# Shaping a minibinder against chitooligosaccharide deacetylase

A tyrosine in a loop marks this site on chitooligosaccharide deacetylase from Alphaproteobacteria. Around it lie further loops and a few helical arginines, all facing a helical minibinder of 94 residues. Every structure and binding outcome here is a computed estimate, and none has been measured.

Target sequence: MKILLATLLMTVSAGHASLAATRLVEPQLRLQKQEKGAPPRVALTFDACSGKTDERILSTLIDNRIPATIFVTGRWLKRNAAAIAVLKAHPDLFEIENHGAMHVPAVDLPVSIYGIAAAGSPQAVEAEVAGGATAMAGQGLTPHWFRGATAKYSLSSIGQIRQMGFRVAGYSINGDGGSLLAAPASEKRISAARDGDVIIAHINQPTHAAGAGVVKGILDLKAKGYAFVRLNDGTEDGSDDTAN

Starting binder: MIEELIEEIREKLELIKKGTYTEKDWNKLLKMLEDPDLIKAFTDENLKAFRKELKDLQKKYPDNDDAMDFLMILFMFADMVAERIEKEKEKKAA

Predicted complex (target, then binder):
Amino acid sequence: MKILLATLLMTVSAGHASLAATRLVEPQLRLQKQEKGAPPRVALTFDACSGKTDERILSTLIDNRIPATIFVTGRWLKRNAAAIAVLKAHPDLFEIENHGAMHVPAVDLPVSIYGIAAAGSPQAVEAEVAGGATAMAGQGLTPHWFRGATAKYSLSSIGQIRQMGFRVAGYSINGDGGSLLAAPASEKRISAARDGDVIIAHINQPTHAAGAGVVKGILDLKAKGYAFVRLNDGTEDGSDDTAN
Amino acid sequence: MIEELIEEIREKLELIKKGTYTEKDWNKLLKMLEDPDLIKAFTDENLKAFRKELKDLQKKYPDNDDAMDFLMILFMFADMVAERIEKEKEKKAA
Repeated sequence: MKILLATLLMTVSAGHASLAATRLVEPQLRLQKQEKGAPPRVALTFDACSGKTDERILSTLIDNRIPATIFVTGRWLKRNAAAIAVLKAHPDLFEIENHGAMHVPAVDLPVSIYGIAAAGSPQAVEAEVAGGATAMAGQGLTPHWFRGATAKYSLSSIGQIRQMGFRVAGYSINGDGGSLLAAPASEKRISAARDGDVIIAHINQPTHAAGAGVVKGILDLKAKGYAFVRLNDGTEDGSDDTAN
Repeated sequence: MIEELIEEIREKLELIKKGTYTEKDWNKLLKMLEDPDLIKAFTDENLKAFRKELKDLQKKYPDNDDAMDFLMILFMFADMVAERIEKEKEKKAA
């Protein structure tokens, strides 16, 4: 009778090393193609992650009557009653959409992204997505789009979010590098947009130079004769890109 | 240079906690983050130590949304530095 010595190697993954084995996606999104002869257009999309409101961006959008899509978290809503009231007062400009309850990445694996622990399970993804919708319902708002913290997902969580009734919002231009960029770099990225681009930027960092660059880039596009549309106005159902 | 960056991050986090963090504070930090000499000073080893410091700082400010957003941005900076290190390795290997 041979006794097999089973060596049990318990490898405890320290920190976030398991991310190397995890395949995350960052969805791409472009607007629906237009008929020939239509002016070029972009969608401006802003994440209001938490914190405050960048009045430079907000006032530029209102003063120039520029439509945009604003993804709000439950945390941002609690702190920004004046800003949400302003957004709601301009329903012809602002599409207000779901950015989750707590700004937790909508990933159903126990990983970390940019130092933030992901939701870590399908139940936690549901709580984050539904919690954002509940916070918005408390404001009289009904979201149709979701963008998760970090804009990174597992493929399974994208399927789950869609099954919950939300479209997953990607982008084609990272306009402000997570608000990290200097103003000229952010302006350059945004002003380089072409017809059909969906731009992501941040409206919750009023102290960051990136926001000044975002304003200038938007005005550069306007000066070129670009139209601006909200995601619901420029996309068809099933047009969200779940990059693969 | 990296120790000096870490001290600036600690100082800015205390300003965030106090509610006295301003655009000038961010601009000072941004100037450091854009410095090519700072970016070149990073290696795989000290970048790992830098990420560990950011993680330890998260533990000191767990319920401050503004501090957590600030630290997330610095983790994104760390990822940009990592990508540059990998590109430099690929150029030397080619």

Each design makes replacements in the parent sequence, the best binder so far, and is compared with it.

## The acidic patch and its neighbours

Problem 1: Does Y21R/D65Q/M72V/I73V reduce the binder's affinity for the target?

Solution: Yes, predicted affinity falls sharply, and the binder has no reliable placement. In the parent, binder D65 forms a salt bridge with target R75, which neutral glutamine cannot keep. Binder Y21 rests against target T207, M72 against target H103 and I116, and I73 against target L180. Any of these changes could contribute.

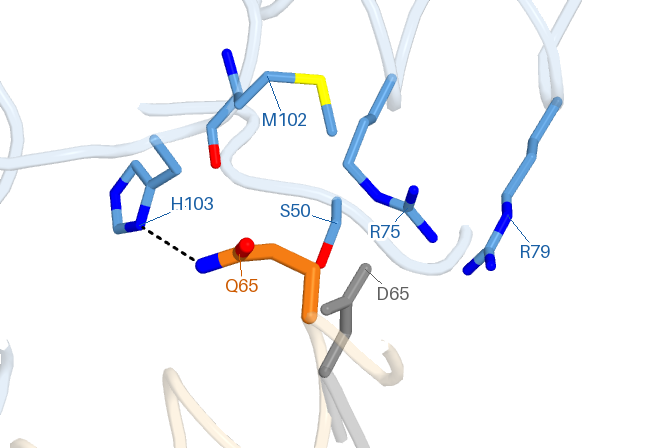
D65Q near target S50, R75 and R79, with the old side chain gray, the new one orange and target residues blue. These views use one predicted model apiece and draw its polar contacts as dashes; the text counts only contacts that most of the models share.

Problem 2: Is the Q58W/D69Q variant a stronger binder than the parent sequence?

Solution: No, it is predicted to be much weaker, with no dependable pose. Binder Q58 normally hydrogen-bonds to the backbone of target G115, and binder D69 to target S50. Bulky tryptophan and longer, uncharged glutamine may fit these polar contacts poorly.

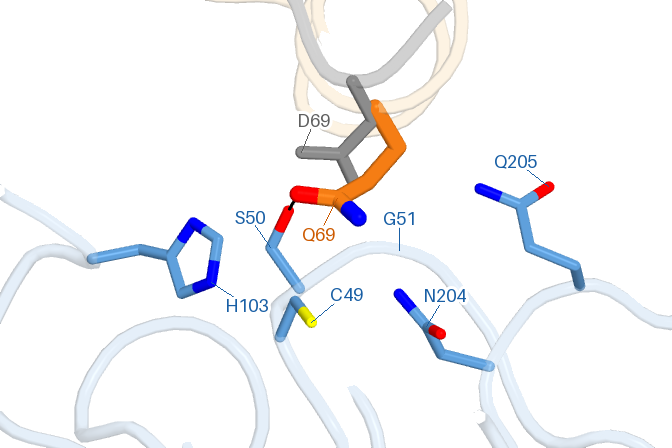
D69Q beside target S50, G51, N204 and Q205.

Problem 3: Does Y21H/E34D/M72I/F75K affect how the binder binds the target?

Solution: It seems to: modelled binding weakens greatly, and the placement is uncertain. The parent's M72 and F75 cover target H103 and the Y114–I116 loop, a surface that may suit neither a branched isoleucine nor a charged lysine. The binder's contacts with target T207 and A182, through Y21 and more faintly E34, are also altered.

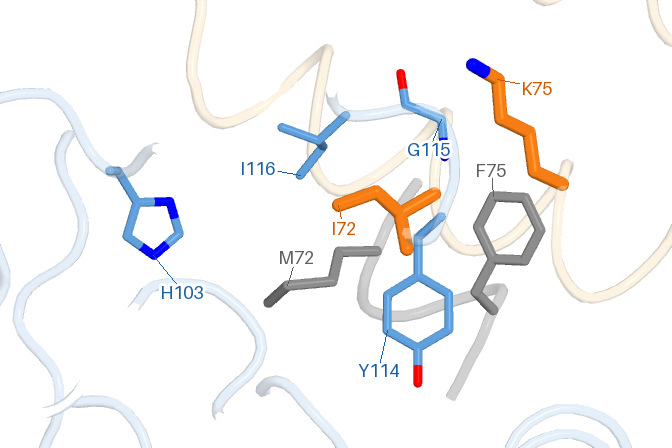
M72I and F75K by target H103, Y114, G115 and I116.

Problem 4: Does T22V/D65E disrupt the binder's association with the target?

Solution: Yes, predicted association is badly disrupted, leaving no trustworthy pose. Binder T22 only grazes target T207, whereas binder D65 sits against target S50 and pairs with R75. Glutamate keeps the charge, so side-chain length may matter here, although T22V could also be responsible.

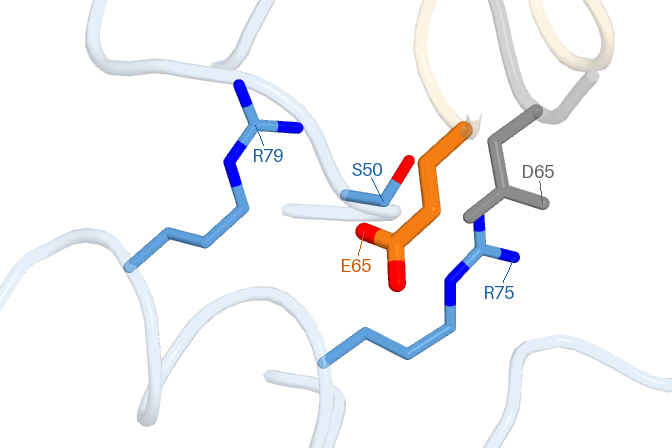
D65E near target S50, R75 and R79.

Problem 5: Would L30R/E34M/D66H/D69S hurt the binder's grip on the target?

Solution: Yes, the expected grip is far weaker, and no clear pose emerges. The binder gives up D66, which pairs with target R79, and D69, which bonds to target S50. Losing acids beside a basic surface is plausibly costly, but the binder also changes at L30 and E34, near target A182.

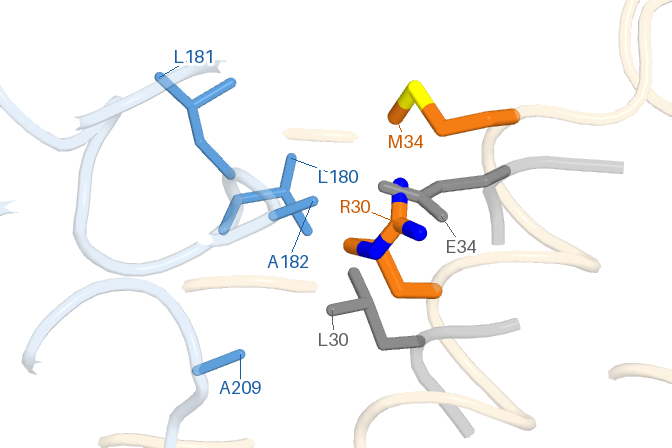
L30R and E34M near target L180, L181 and A182.

## The tyrosine loop

Problem 6: Is F75L/M76K a gain-of-affinity change?

Solution: No, it greatly reduces predicted affinity. Both new residues still touch target Y114, but binder position 75 loses target G115 and position 76 loses target G178. Binder Q58 also loses its hydrogen bond to target G115. Glycines leave their backbone exposed, and a broad ring beside an uncharged chain probably covers it better.

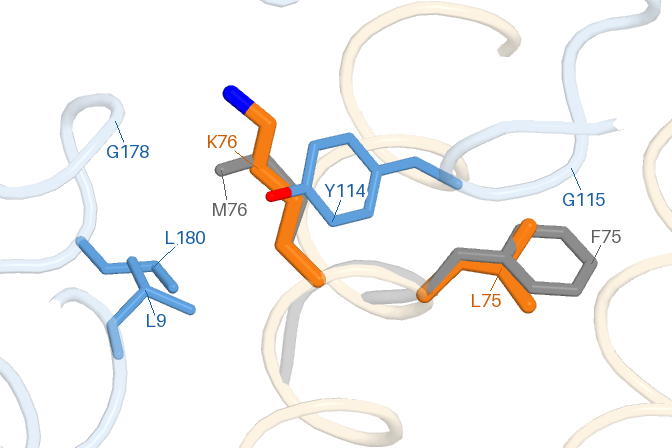
F75L and M76K near target Y114, G115 and G178, with the old binder overlaid on the new pose.

Problem 7: Does Y21I/D79W reduce the binder's affinity for the target?

Solution: Yes, computed affinity drops steeply, and the pose is unresolved. In the parent, binder D79 lies against target Y114 and binder Y21 against target T207. Tryptophan may crowd the target's tyrosine, though the loss of the binder's own ring could matter too.

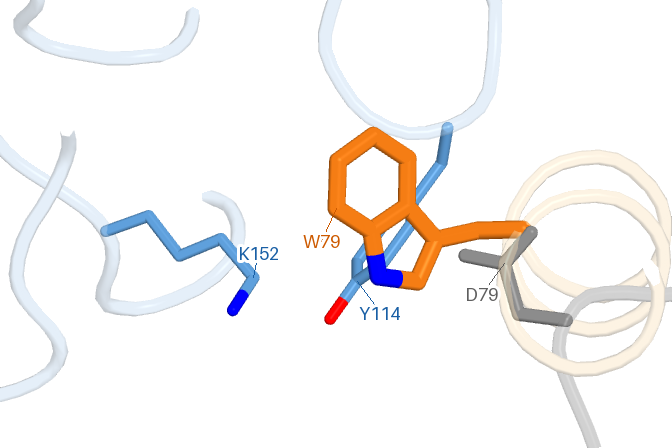
D79W beside target Y114 and K152.

## Helix 2 and the surrounding surface

Problem 8: Is the L33F/E34D variant a stronger binder than the parent sequence?

Solution: No, it is predicted to be far weaker. Binder L33 and E34 originally brush target L180 and A182. Now binder F33 meets target L5, D34 meets target M1 and K2, and M80 gains target L5 and L8. These contacts with the target's N-terminus bring no net benefit, and they do not explain the decline.

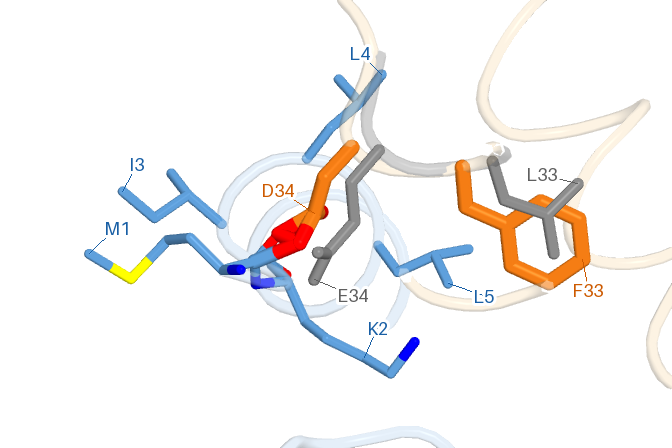
L33F and E34D near target M1, K2 and L5, with the old binder overlaid on the new pose.

Problem 9: Does E23L/L57F affect how the binder binds the target?

Solution: It seems to: predicted binding improves, and this becomes the parent sequence. Binder E23 paired with target R56 and touched T207. Leucine gives up the salt bridge but spreads across target T207, H208 and A209, suggesting that nonpolar coverage is worth more here.

Binder Y21 gains a hydrogen bond to target H208, W26 reaches target A209, and D66 pairs with target K52, while M80 leaves target L180. Binder position 57 has no lasting target contact before or after, but an indirect contribution remains possible.

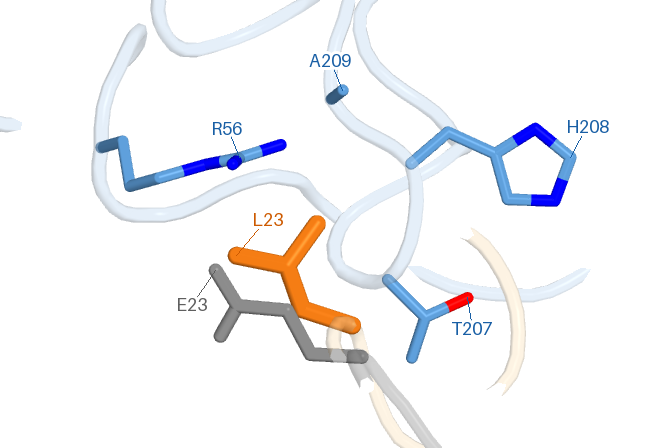
E23L near target R56, T207, H208 and A209.

Problem 10: Does E34Y/D66N/F75D/M80R disrupt the binder's association with the target?

Solution: Yes, modelled association suffers greatly, and the binder docks differently. Binder position 66 trades salt bridges with target K52 and R79 for a hydrogen bond to Y114. Binder D75 meets target L180 instead of Y114 and G115, Y34 reaches target I116 and A117, and R80 has no stable partner. Removing both an acid and an aromatic ring probably undermines the original pose.

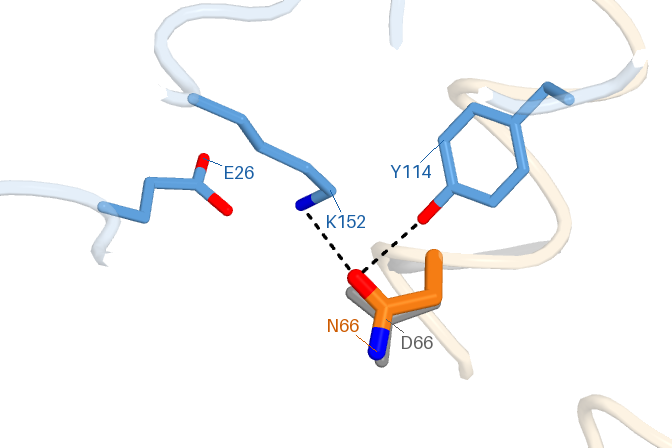
D66N near target Y114 and K152, with the old binder overlaid on the new pose.

Problem 11: Would L23Y/E34R hurt the binder's grip on the target?

Solution: Yes, predicted binding is much weaker. Binder Y23 keeps target T207 and H208 but misses A209, and binder Y21 loses its bond to target H208. Tyrosine may be too large to settle as leucine does. However, binder R34 also presses against target A182, which glutamate only skimmed.

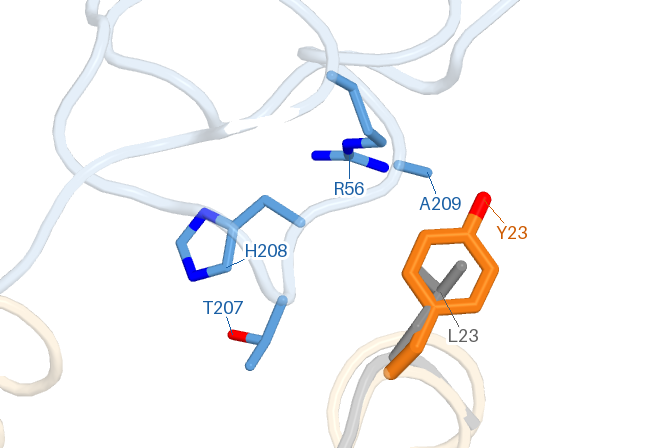
L23Y beside target T207, H208 and A209.

## Helix 5 and the loops it faces

Problem 12: Is Y21I/D69N/F75I/M80E a gain-of-affinity change?

Solution: No, predicted affinity is far lower, and the pose changes. Binder position 69 abandons hydrogen bonds with target S50 and N204 to lie against Y114. Binder I75 shifts to target L180, E80 pairs with target R75, and I21 loses steady contact. The new salt bridge apparently cannot make up for the original arrangement.

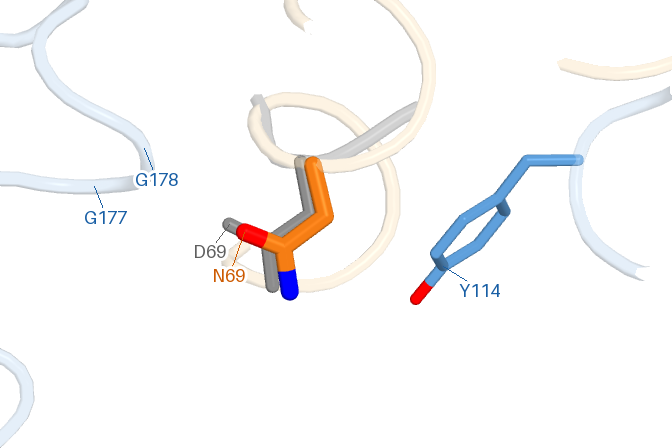
D69N near target Y114, G177 and G178, with the old binder overlaid on the new pose.

Problem 13: Does L30Q/I73V reduce the binder's affinity for the target?

Solution: No, predicted affinity is about steady, so the parent sequence stays. Binder Q30 keeps target A182 and adds hydrogen bonds to the backbone of L180 and L181. Binder V73 keeps target L180 and adds H208, while binder F77 closes on target L180. Extra contacts need not bring a gain, perhaps because burying polar groups has its own cost.

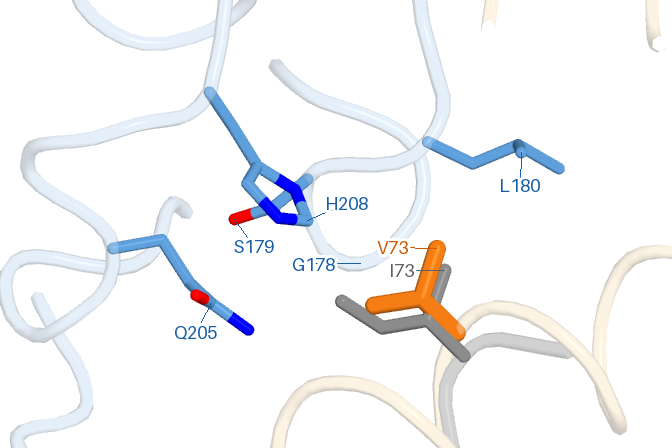
I73V near target L180, Q205 and H208.

Problem 14: Is the Y21K/L23M/F77Y/E83A variant a stronger binder than the parent sequence?

Solution: No, it is expected to be much weaker, with no credible placement. Binder Y21 and L23 normally cover the target's T207–A209 stretch. Lysine may be unwelcome near target K52 and R56, and flexible methionine may fit less snugly. Binder F77 and E83 have only glancing contacts, with target L180 and T11, but cannot be ruled out.

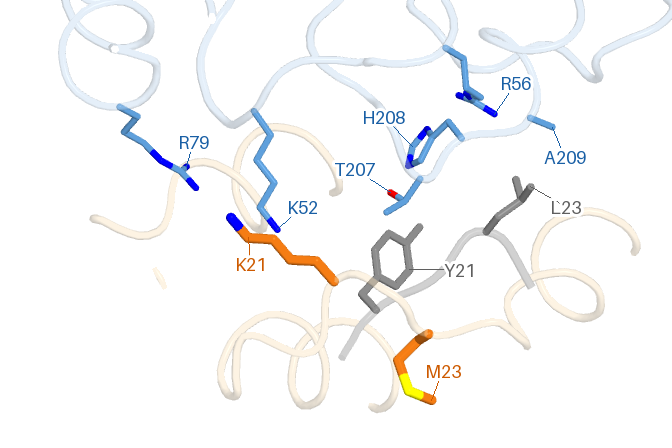
Y21K and L23M near target R56, T207, H208 and A209, with the variant overlaid on the parent's pose.

Problem 15: Does I6L/K12S/I73V/M76I affect how the binder binds the target?

Solution: It seems to: predicted binding improves, and these replacements are kept. Binder I76 retains methionine's contacts with target Y114 and G178, while V73 and F77 repeat their contacts from design 13. Binder D69 gains hydrogen bonds to the backbone of target G51 and, through its own backbone, to target Q205. Binder Y21 loses its bond to target H208, which therefore looks dispensable.

Compact side chains may let helix 5 sit closer. Still, I73V brought no gain alongside L30Q, and binder positions 6 and 12 could act indirectly despite lacking steady target contacts.

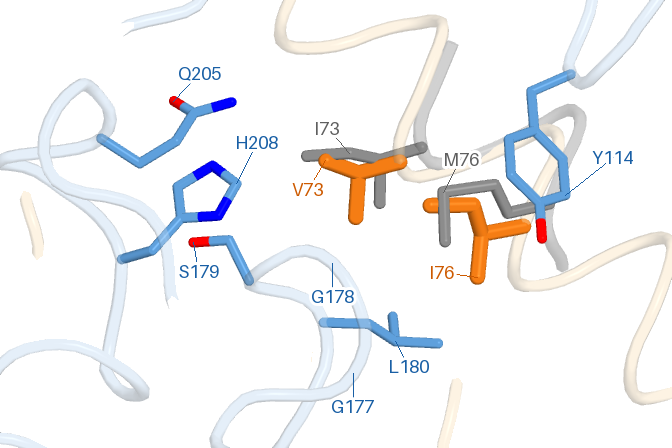
I73V and M76I near target Y114, G178, L180 and H208.

## What the target wants

Design 15 is the best overall, carrying I6L/K12S/E23L/L57F/I73V/M76I. It is predicted to bind far better than the starting binder, with a confidently modelled interface.

Final binder: MIEELLEEIRESLELIKKGTYTLKDWNKLLKMLEDPDLIKAFTDENLKAFRKELKDFQKKYPDNDDAMDFLMVLFIFADMVAERIEKEKEKKAA

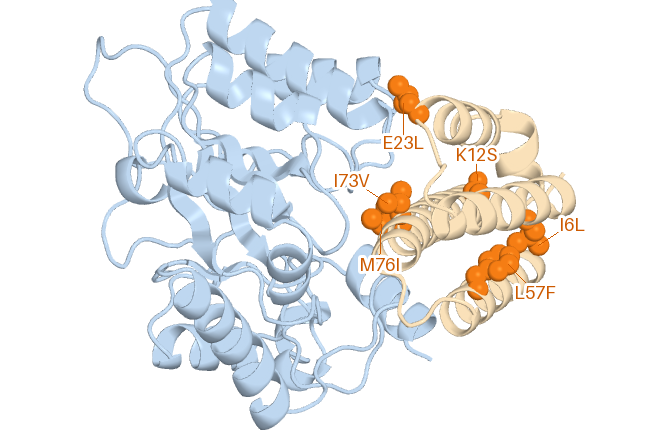
The whole final complex, with the target pale blue, the binder pale orange and side chains that differ from the start as orange spheres.

Because replacements always came in groups, preferences at single positions are inferences. The predictions favor short acids at binder positions 65, 66 and 69, facing target R75, K52 and R79, and the S50/N204 region respectively. Around the target's Y114 loop, they favor binder M72, an aromatic F75, a nonpolar I76, a small D79 and a hydrogen-bonding Q58.

Target L180 and the T207–A209 stretch appear to want nonpolar cover, supplied by binder L23, W26, V73, F77 and M80. Binder position 30 seems to accept leucine or glutamine.

The predictions argue against neutralizing or lengthening the acidic patch, putting charges at binder positions 75 or 76, and placing bulky rings at 23, 58 or 79. They also give no reason to trade the established pose for new contacts elsewhere.